The target is the ribonuclease P protein component from the Patescibacteria group.

Target sequence: MLPRANRLVKESEFKQVAQKARPLHSQFLILKKIPFHDNPTVFGLVISAKVSKKAVVRNQIRRRLRAILRSGLPNIASGFKVMLVVKNAMIGRNFKEIESDLNGLLKKSNLL

Starting binder sequence: SEEEEDVMKEWFFEKVFDALEEARGGSESEEELEREADAMAQRFLEIYVQQGPEEAFRLAKEYVARIEAQ

Predicted structure:
Amino acid sequence: MLPRANRLVKESEFKQVAQKARPLHSQFLILKKIPFHDNPTVFGLVISAKVSKKAVVRNQIRRRLRAILRSGLPNIASGFKVMLVVKNAMIGRNFKEIESDLNGLLKKSNLL
Amino acid sequence: SEEEEDVMKEWFFEKVFDALEEARGGSESEEELEREADAMAQRFLEIYVQQGPEEAFRLAKEYVARIEAQ
Repeated sequence: MLPRANRLVKESEFKQVAQKARPLHSQFLILKKIPFHDNPTVFGLVISAKVSKKAVVRNQIRRRLRAILRSGLPNIASGFKVMLVVKNAMIGRNFKEIESDLNGLLKKSNLL
Repeated sequence: SEEEEDVMKEWFFEKVFDALEEARGGSESEEELEREADAMAQRFLEIYVQQGPEEAFRLAKEYVARIEAQ
């Protein structure tokens, strides 16, 4: 799990990012971000039941994404609320594929 | 909408998981906590859709309070 300081926690913040941010796409993910000046960057994940109806599968994806984000935190720009939405293409991918895809998306979005 | 429901379920998951991790993180695996959080988040989402946000938030708060009292 991410450190509490880096978790998107408020219901209104989840809705705000989902509604206001313009999406950036990778093969496996959609990234939405808005400014959160003078704060550490916070992350929320969204994994639809349409991606997988199996909780064990959705939870594995959450764990992998959180692990990649956690290890990358020292190099990630501060001052954003970030939402990552998982695409169907994520299913069946290994950790290295997910890591490469997420890091590429973070770089494209100027967070790395 | 389906997008709003996905977002709200994830918010319920985070609230429940945070409380479970605080109360049981030393004695249960992350996978066990995730399984419970996902199941409860689905239940609260169903209440949210069927009975409205106020009832869903109330029941989620009560569940979290029971966890915190452990």

All structures here are modelled rather than measured, so read each effect on binding as a prediction.

Binder Glu3, in helix 1, forms a salt bridge with target Lys32. How does E3Q affect the thermodynamic favourability of binding?

Prediction: It is essentially unaffected, and the starting binder remains the parent sequence, on which the next variant is built. Gln3 makes no lasting contact with the target, which suggests that the salt bridge contributes little.

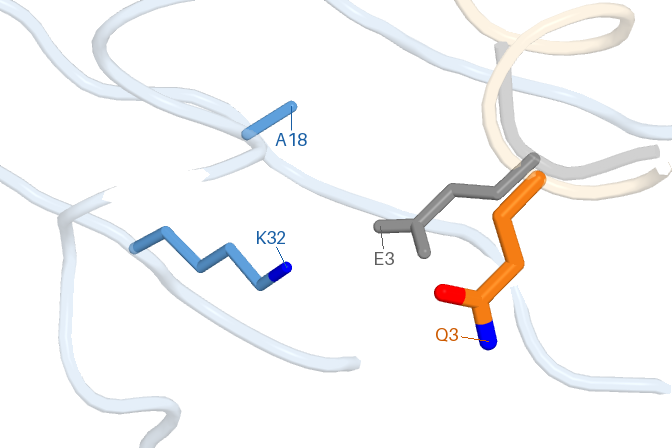
E3Q, with the old side chain in gray, the new one in orange, and target Ala18 and Lys32 in blue. Only one of the repeated predictions is pictured each time, with dashes for its possible hydrogen bonds; the description keeps to bonds found in a majority of the models.

Binder Glu34, in helix 2, rests against target Asn59 and Arg63. How would you characterise the effect of E34D on binding?

Prediction: Favourable. Binding improves, and E34D enters the parent sequence. Asp34 still touches these residues, and adds a backbone hydrogen bond with Asn59 and salt bridges with target Arg63 and Arg66. Binder Glu31 also meets Arg63, while binder Asp38 leaves target Ala55. The shorter side chain probably places its negative charge better among the arginines.

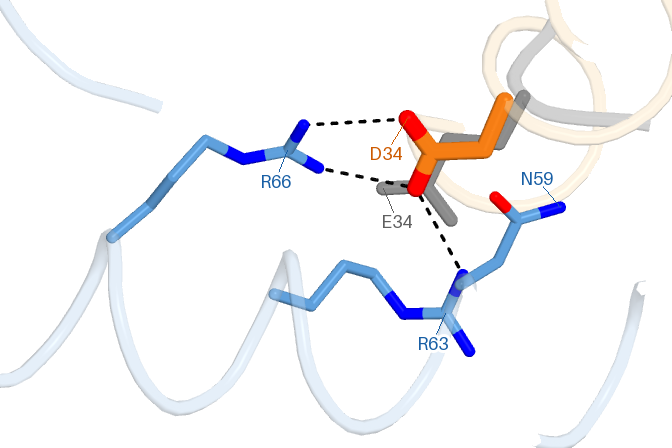
E34D with target Asn59, Arg63 and Arg66.

Binder Asp34 now engages target Asn59, Arg63 and Arg66. Is the D34H variant worth pursuing for binding?

Prediction: No, it binds far worse, so Asp34 stays. His34 lies against Asn59 and Arg63 without the hydrogen bond or salt bridges, and binder Glu30 loses its bridge to Arg66. New contacts elsewhere, including binder Glu14 with Arg66, do not compensate. A bulkier, mostly neutral ring seems a poor replacement for a short acid on this positive patch.

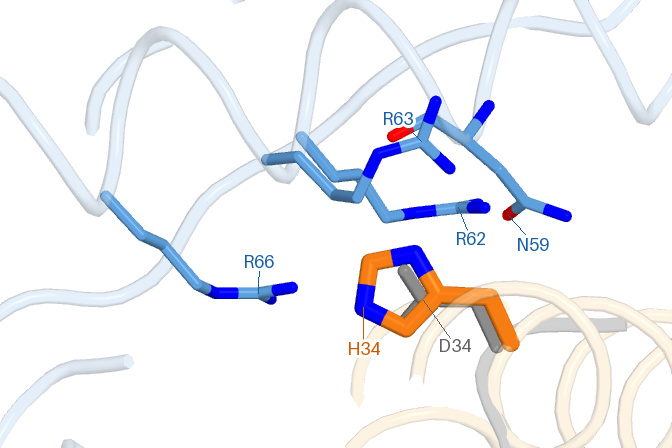
D34H with target Asn59, Arg62, Arg63 and Arg66.

Binder Glu30, in helix 2, touches target Met1 and Arg63 and forms a salt bridge with Arg66. What is the net effect on binding when the parent sequence takes E30M?

Prediction: A large net loss, and the mutation is dropped. Met30 finds no stable contact, and binder Glu3 loses its bridge to target Lys32. Charge pairing was probably what held this side chain against the target, and methionine cannot supply it.

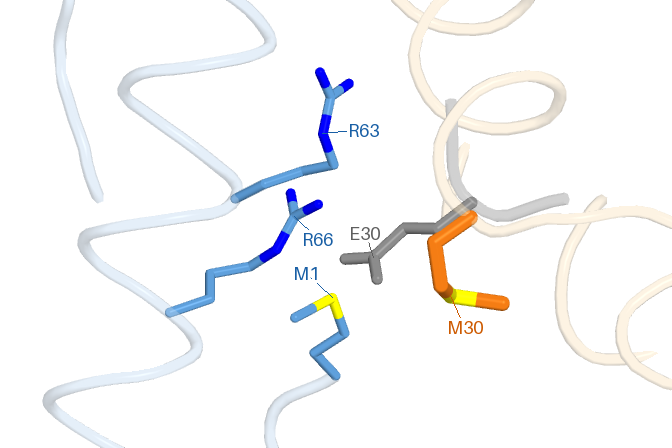
E30M with target Met1, Arg63 and Arg66.

Binder Asp38, in helix 2, forms salt bridges with target Arg58 and Arg62. Is D38S a gain, a loss or neutral for binding?

Prediction: A large loss, so Asp38 is kept. Ser38 hydrogen-bonds to target Asn59, and binder Met8 reaches target Lys15, but the salt bridges are gone. A neutral hydroxyl apparently cannot replace a negative charge beside these arginines.

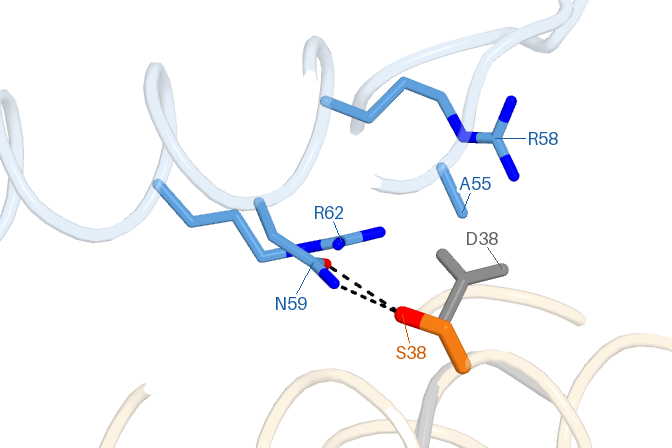
D38S with target Ala55, Arg58, Asn59 and Arg62.

Binder Phe13, in helix 1, lies against target Arg62. What does F13E do to the favourability of binding?

Prediction: It goes down sharply, and Phe13 stays. Glu13 still touches Arg62, and both it and binder Glu14 gain salt bridges with target Arg66, while binder Asp34 loses its backbone hydrogen bond with target Asn59. Another acid may disturb the existing network around Arg66, so added salt bridges need not mean an advantage.

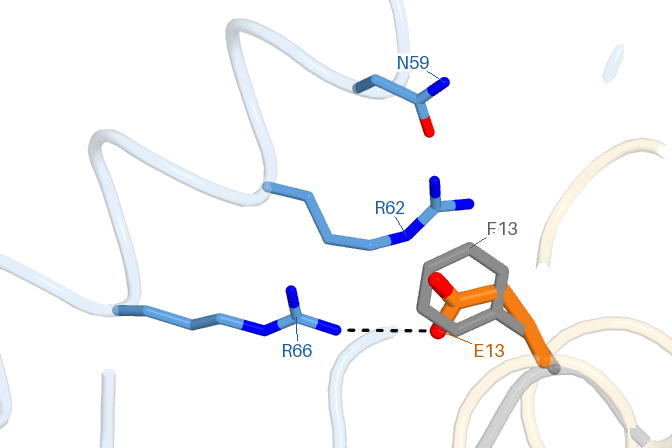
F13E with target Asn59, Arg62 and Arg66.

Binder Tyr48, in helix 2, only grazes target Lys15. How would you describe the effect of Y48F on binding?

Prediction: Neutral. Binding is about the same, and the parent sequence stands. Phe48 has no persistent target contact, so the tyrosine hydroxyl appears to matter little at this edge of the interface.

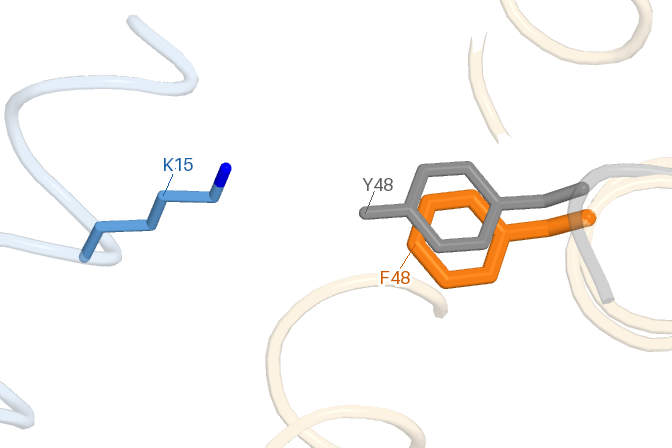
Y48F with target Lys15.

Binder Arg35, in helix 2, makes only glancing contact with target Asn59. Is R35K worth pursuing?

Prediction: Not for binding, which is essentially unchanged, so Arg35 remains. Lys35 brushes Asn59 just as lightly. Exchanging positive side chains probably alters little that the target encounters.

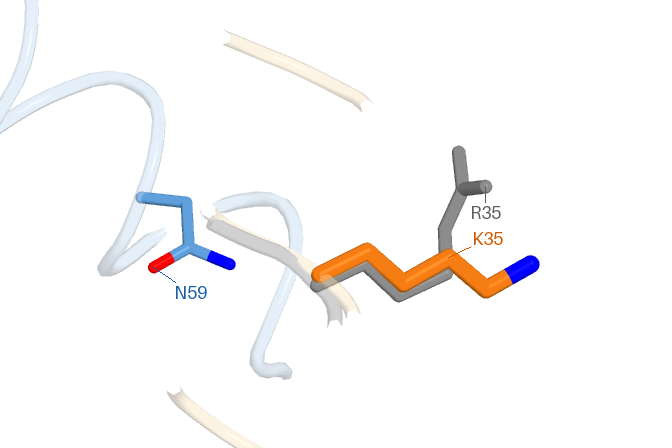
R35K with target Asn59.

Binder Trp11, in helix 1, hydrogen-bonds to the backbone of target Val9 and sits against Lys10, Glu11 and Phe14. What is the net effect of W11H on binding?

Prediction: A net gain, and W11H is carried forward. His11 preserves those contacts and adds a hydrogen bond to the backbone of target Glu11. Binder Val7, Glu14 and Glu21 gain contacts with target Met83, Val9 and Met1, respectively, although binder Asp38 loses its bridge to target Arg62. The smaller, more polar ring may suit the exposed backbone and let helix 1 settle closer.

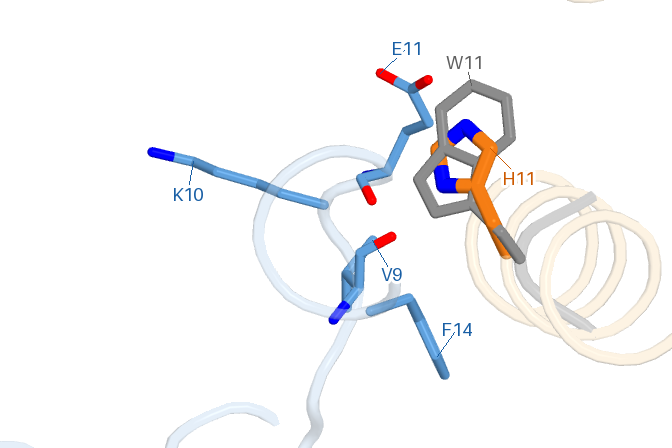
W11H with target Val9, Lys10, Glu11 and Phe14.

Binder Glu14, in helix 1, touches target Val9. Should E14Q be labelled a gain, a loss or neutral for binding?

Prediction: A gain, and E14Q joins the parent sequence. Gln14 lies against target Arg7 as well as Val9, and binder Asp18 gains a backbone hydrogen bond with target Arg4. Glu14 had no salt bridge in the parent sequence, so a neutral amide may be easier to bury beside the nonpolar valine.

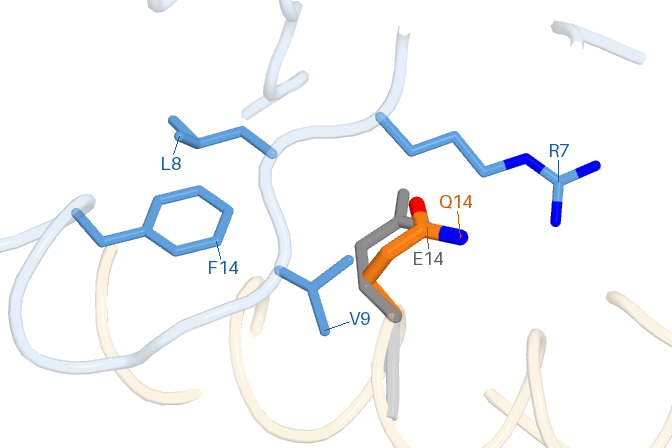
E14Q with target Arg7, Leu8, Val9 and Phe14.

Binder Arg35 still just brushes target Asn59 from helix 2. How does R35P affect the thermodynamic favourability of binding?

Prediction: It falls steeply, and the mutation is discarded. The variant cannot be placed reliably on the target, so its contacts are unknown. Proline lacks the backbone hydrogen that a helix relies on, and probably distorts the stretch carrying binder Asp34 and Asp38.

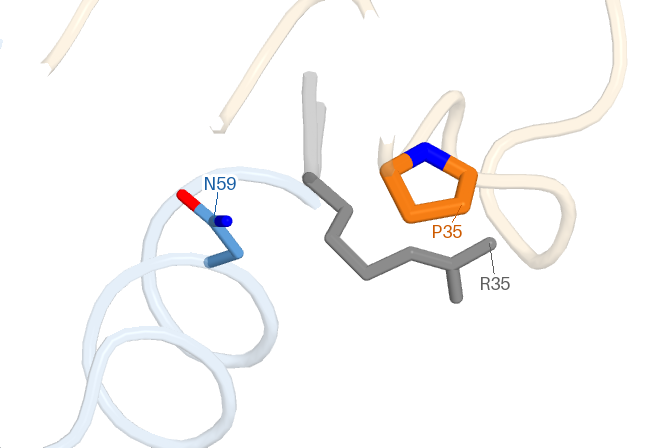
R35P, laid onto the parent sequence's pose, with target Asn59.

Binder Lys9, in helix 1, sits close to the similarly charged target Arg58. How would you characterise the effect of K9M on binding?

Prediction: Strongly unfavourable, so Lys9 stays. Met9 makes no lasting target contact, and the binder shifts position. Binder Asp6 loses target Ser48, and binder Glu10 exchanges target Phe14 for Ile47. Binder Phe13 reaches target Arg58, and binder Gln14 hydrogen-bonds to the backbone of target Leu8. The shift may outweigh any relief from repulsion, but the contacts do not explain why it happens.

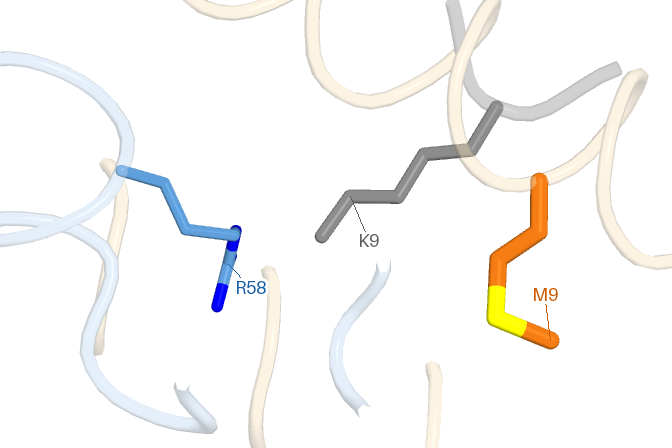
K9M with target Arg58.

Binder Phe13 continues to rest on target Arg62. Is the F13R variant worth pursuing?

Prediction: Not for binding, which is about the same, so Phe13 is retained. Arg13 still lies against Arg62, despite bringing positive charge near it and target Arg66. Its long chain and flat end may stand in for the ring. Simple charge matching does not explain why arginine is tolerated where glutamate, in an earlier parent sequence, was costly.

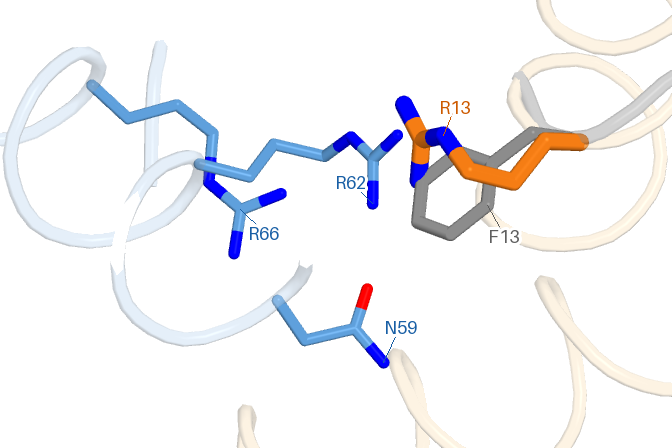
F13R with target Asn59, Arg62 and Arg66.

Binder Arg35 has only its faint contact with target Asn59. What is the net effect on binding of R35A?

Prediction: No appreciable net effect, and the parent sequence is unchanged. Ala35 also grazes Asn59. With lysine and alanine tolerated but proline not, this position seems to need an intact helix more than any particular side chain.

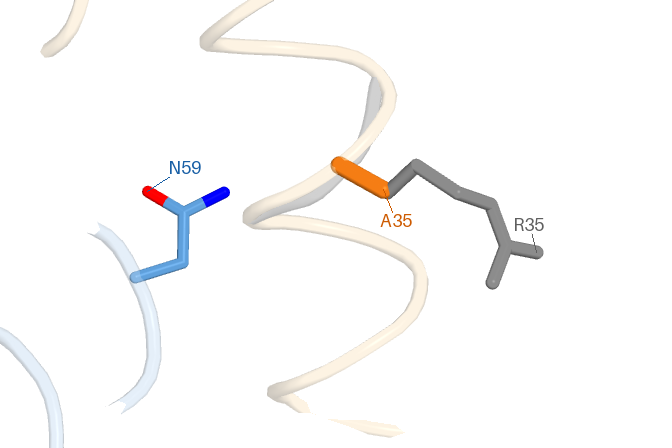
R35A with target Asn59.

Binder Asp6, in helix 1, touches target Ser48 and hydrogen-bonds to it. Does D6N count as a gain, a loss or neutral for binding?

Prediction: Neutral, and Asp6 stays. Asn6 remains against Ser48 without the hydrogen bond, suggesting that neither that bond nor the charge is essential.

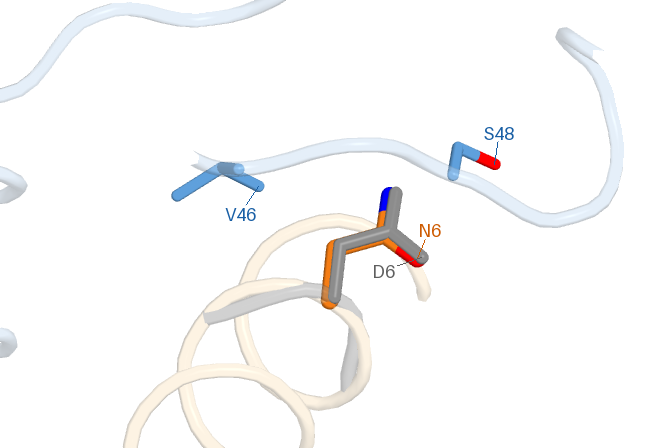
D6N with target Val46 and Ser48.

Binder Asp18, in helix 1, rests against target Arg4, shares a backbone hydrogen bond with it, and forms a salt bridge with target Arg7. How does the favourability of binding respond to D18E?

Prediction: It goes down, so Asp18 is kept. Glu18 retains the hydrogen bond and salt bridge but no longer nestles against Arg4, and binder Glu21 loses contact with target Met1. The extra length probably spoils the close fit.

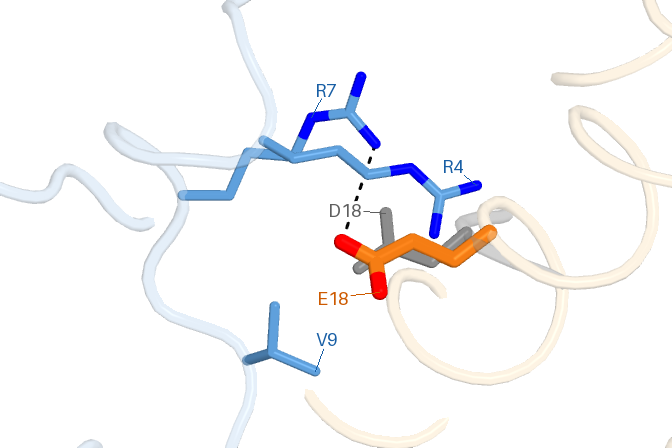
D18E with target Arg4, Arg7 and Val9.

Binder Asp18 thus keeps its contacts with target Arg4 and Arg7. How would you describe the effect of D18N on binding?

Prediction: Neutral, and the mutation is not adopted. Asn18 preserves the Arg4 contacts and replaces the Arg7 salt bridge with a hydrogen bond. Binder Glu10 also gains a hydrogen bond to the backbone of target Leu45. Together with D18E, this suggests that length matters more than charge here.

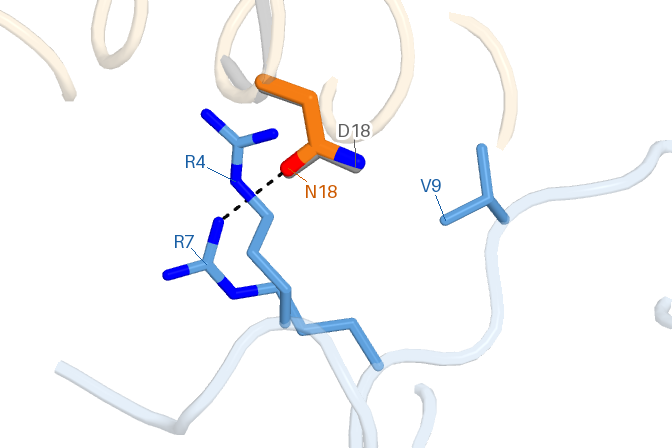
D18N with target Arg4, Arg7 and Val9.

Binder Glu21, in helix 1, touches target Met1 and forms salt bridges with Arg4 and Arg7. Is E21A worth pursuing?

Prediction: Not for binding, which hardly changes, so Glu21 remains. Ala21 only skims Met1 and Arg7. Binder Asp18 loses its Arg4 contacts, while binder Phe17 comes to rest on Arg7. That contact may compensate, or the lost salt bridges may have contributed little.

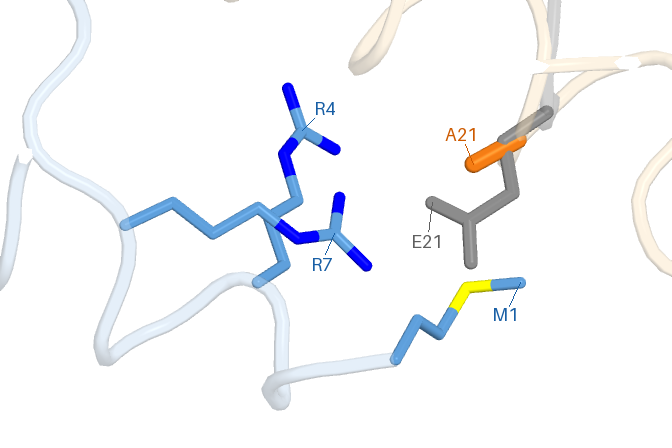
E21A with target Met1, Arg4 and Arg7.

Which design comes out best overall? It is E34D+W11H+E14Q, which has a confidently modelled interface and is predicted to bind far better than the starting binder.

Final binder sequence: SEEEEDVMKEHFFQKVFDALEEARGGSESEEELDREADAMAQRFLEIYVQQGPEEAFRLAKEYVARIEAQ

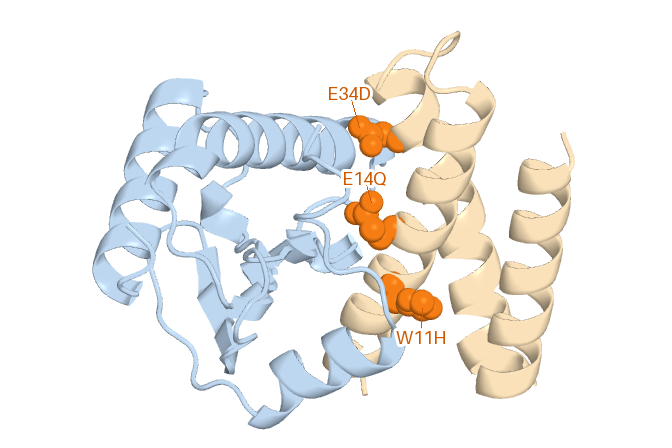
The final complex, with the target in pale blue, the binder in pale orange, and the side chains changed by E34D+W11H+E14Q as orange spheres.

What does this target want from a binder? The predictions favour acids on helix 2 facing the target's arginines: Glu30 and the short Asp34 at target Arg63 and Arg66, and Asp38 at target Arg58. Along helix 1 they favour a close fit, with His11 against the backbone of target Val9 and Glu11, neutral Gln14 beside Val9, and a short aspartate or asparagine at position 18 near target Arg4 and Arg7. Binder Val7, Glu10 and Phe17 also line the interface, but their importance is untested.

Binder positions 3, 6, 21 and 48 tolerate the mutations tried, and position 13 accepts phenylalanine or arginine. The predictions argue against removing the acids at 30, 34 or 38, placing glutamate at 13 or 18, replacing Lys9 with methionine, or putting proline into helix 2 at position 35.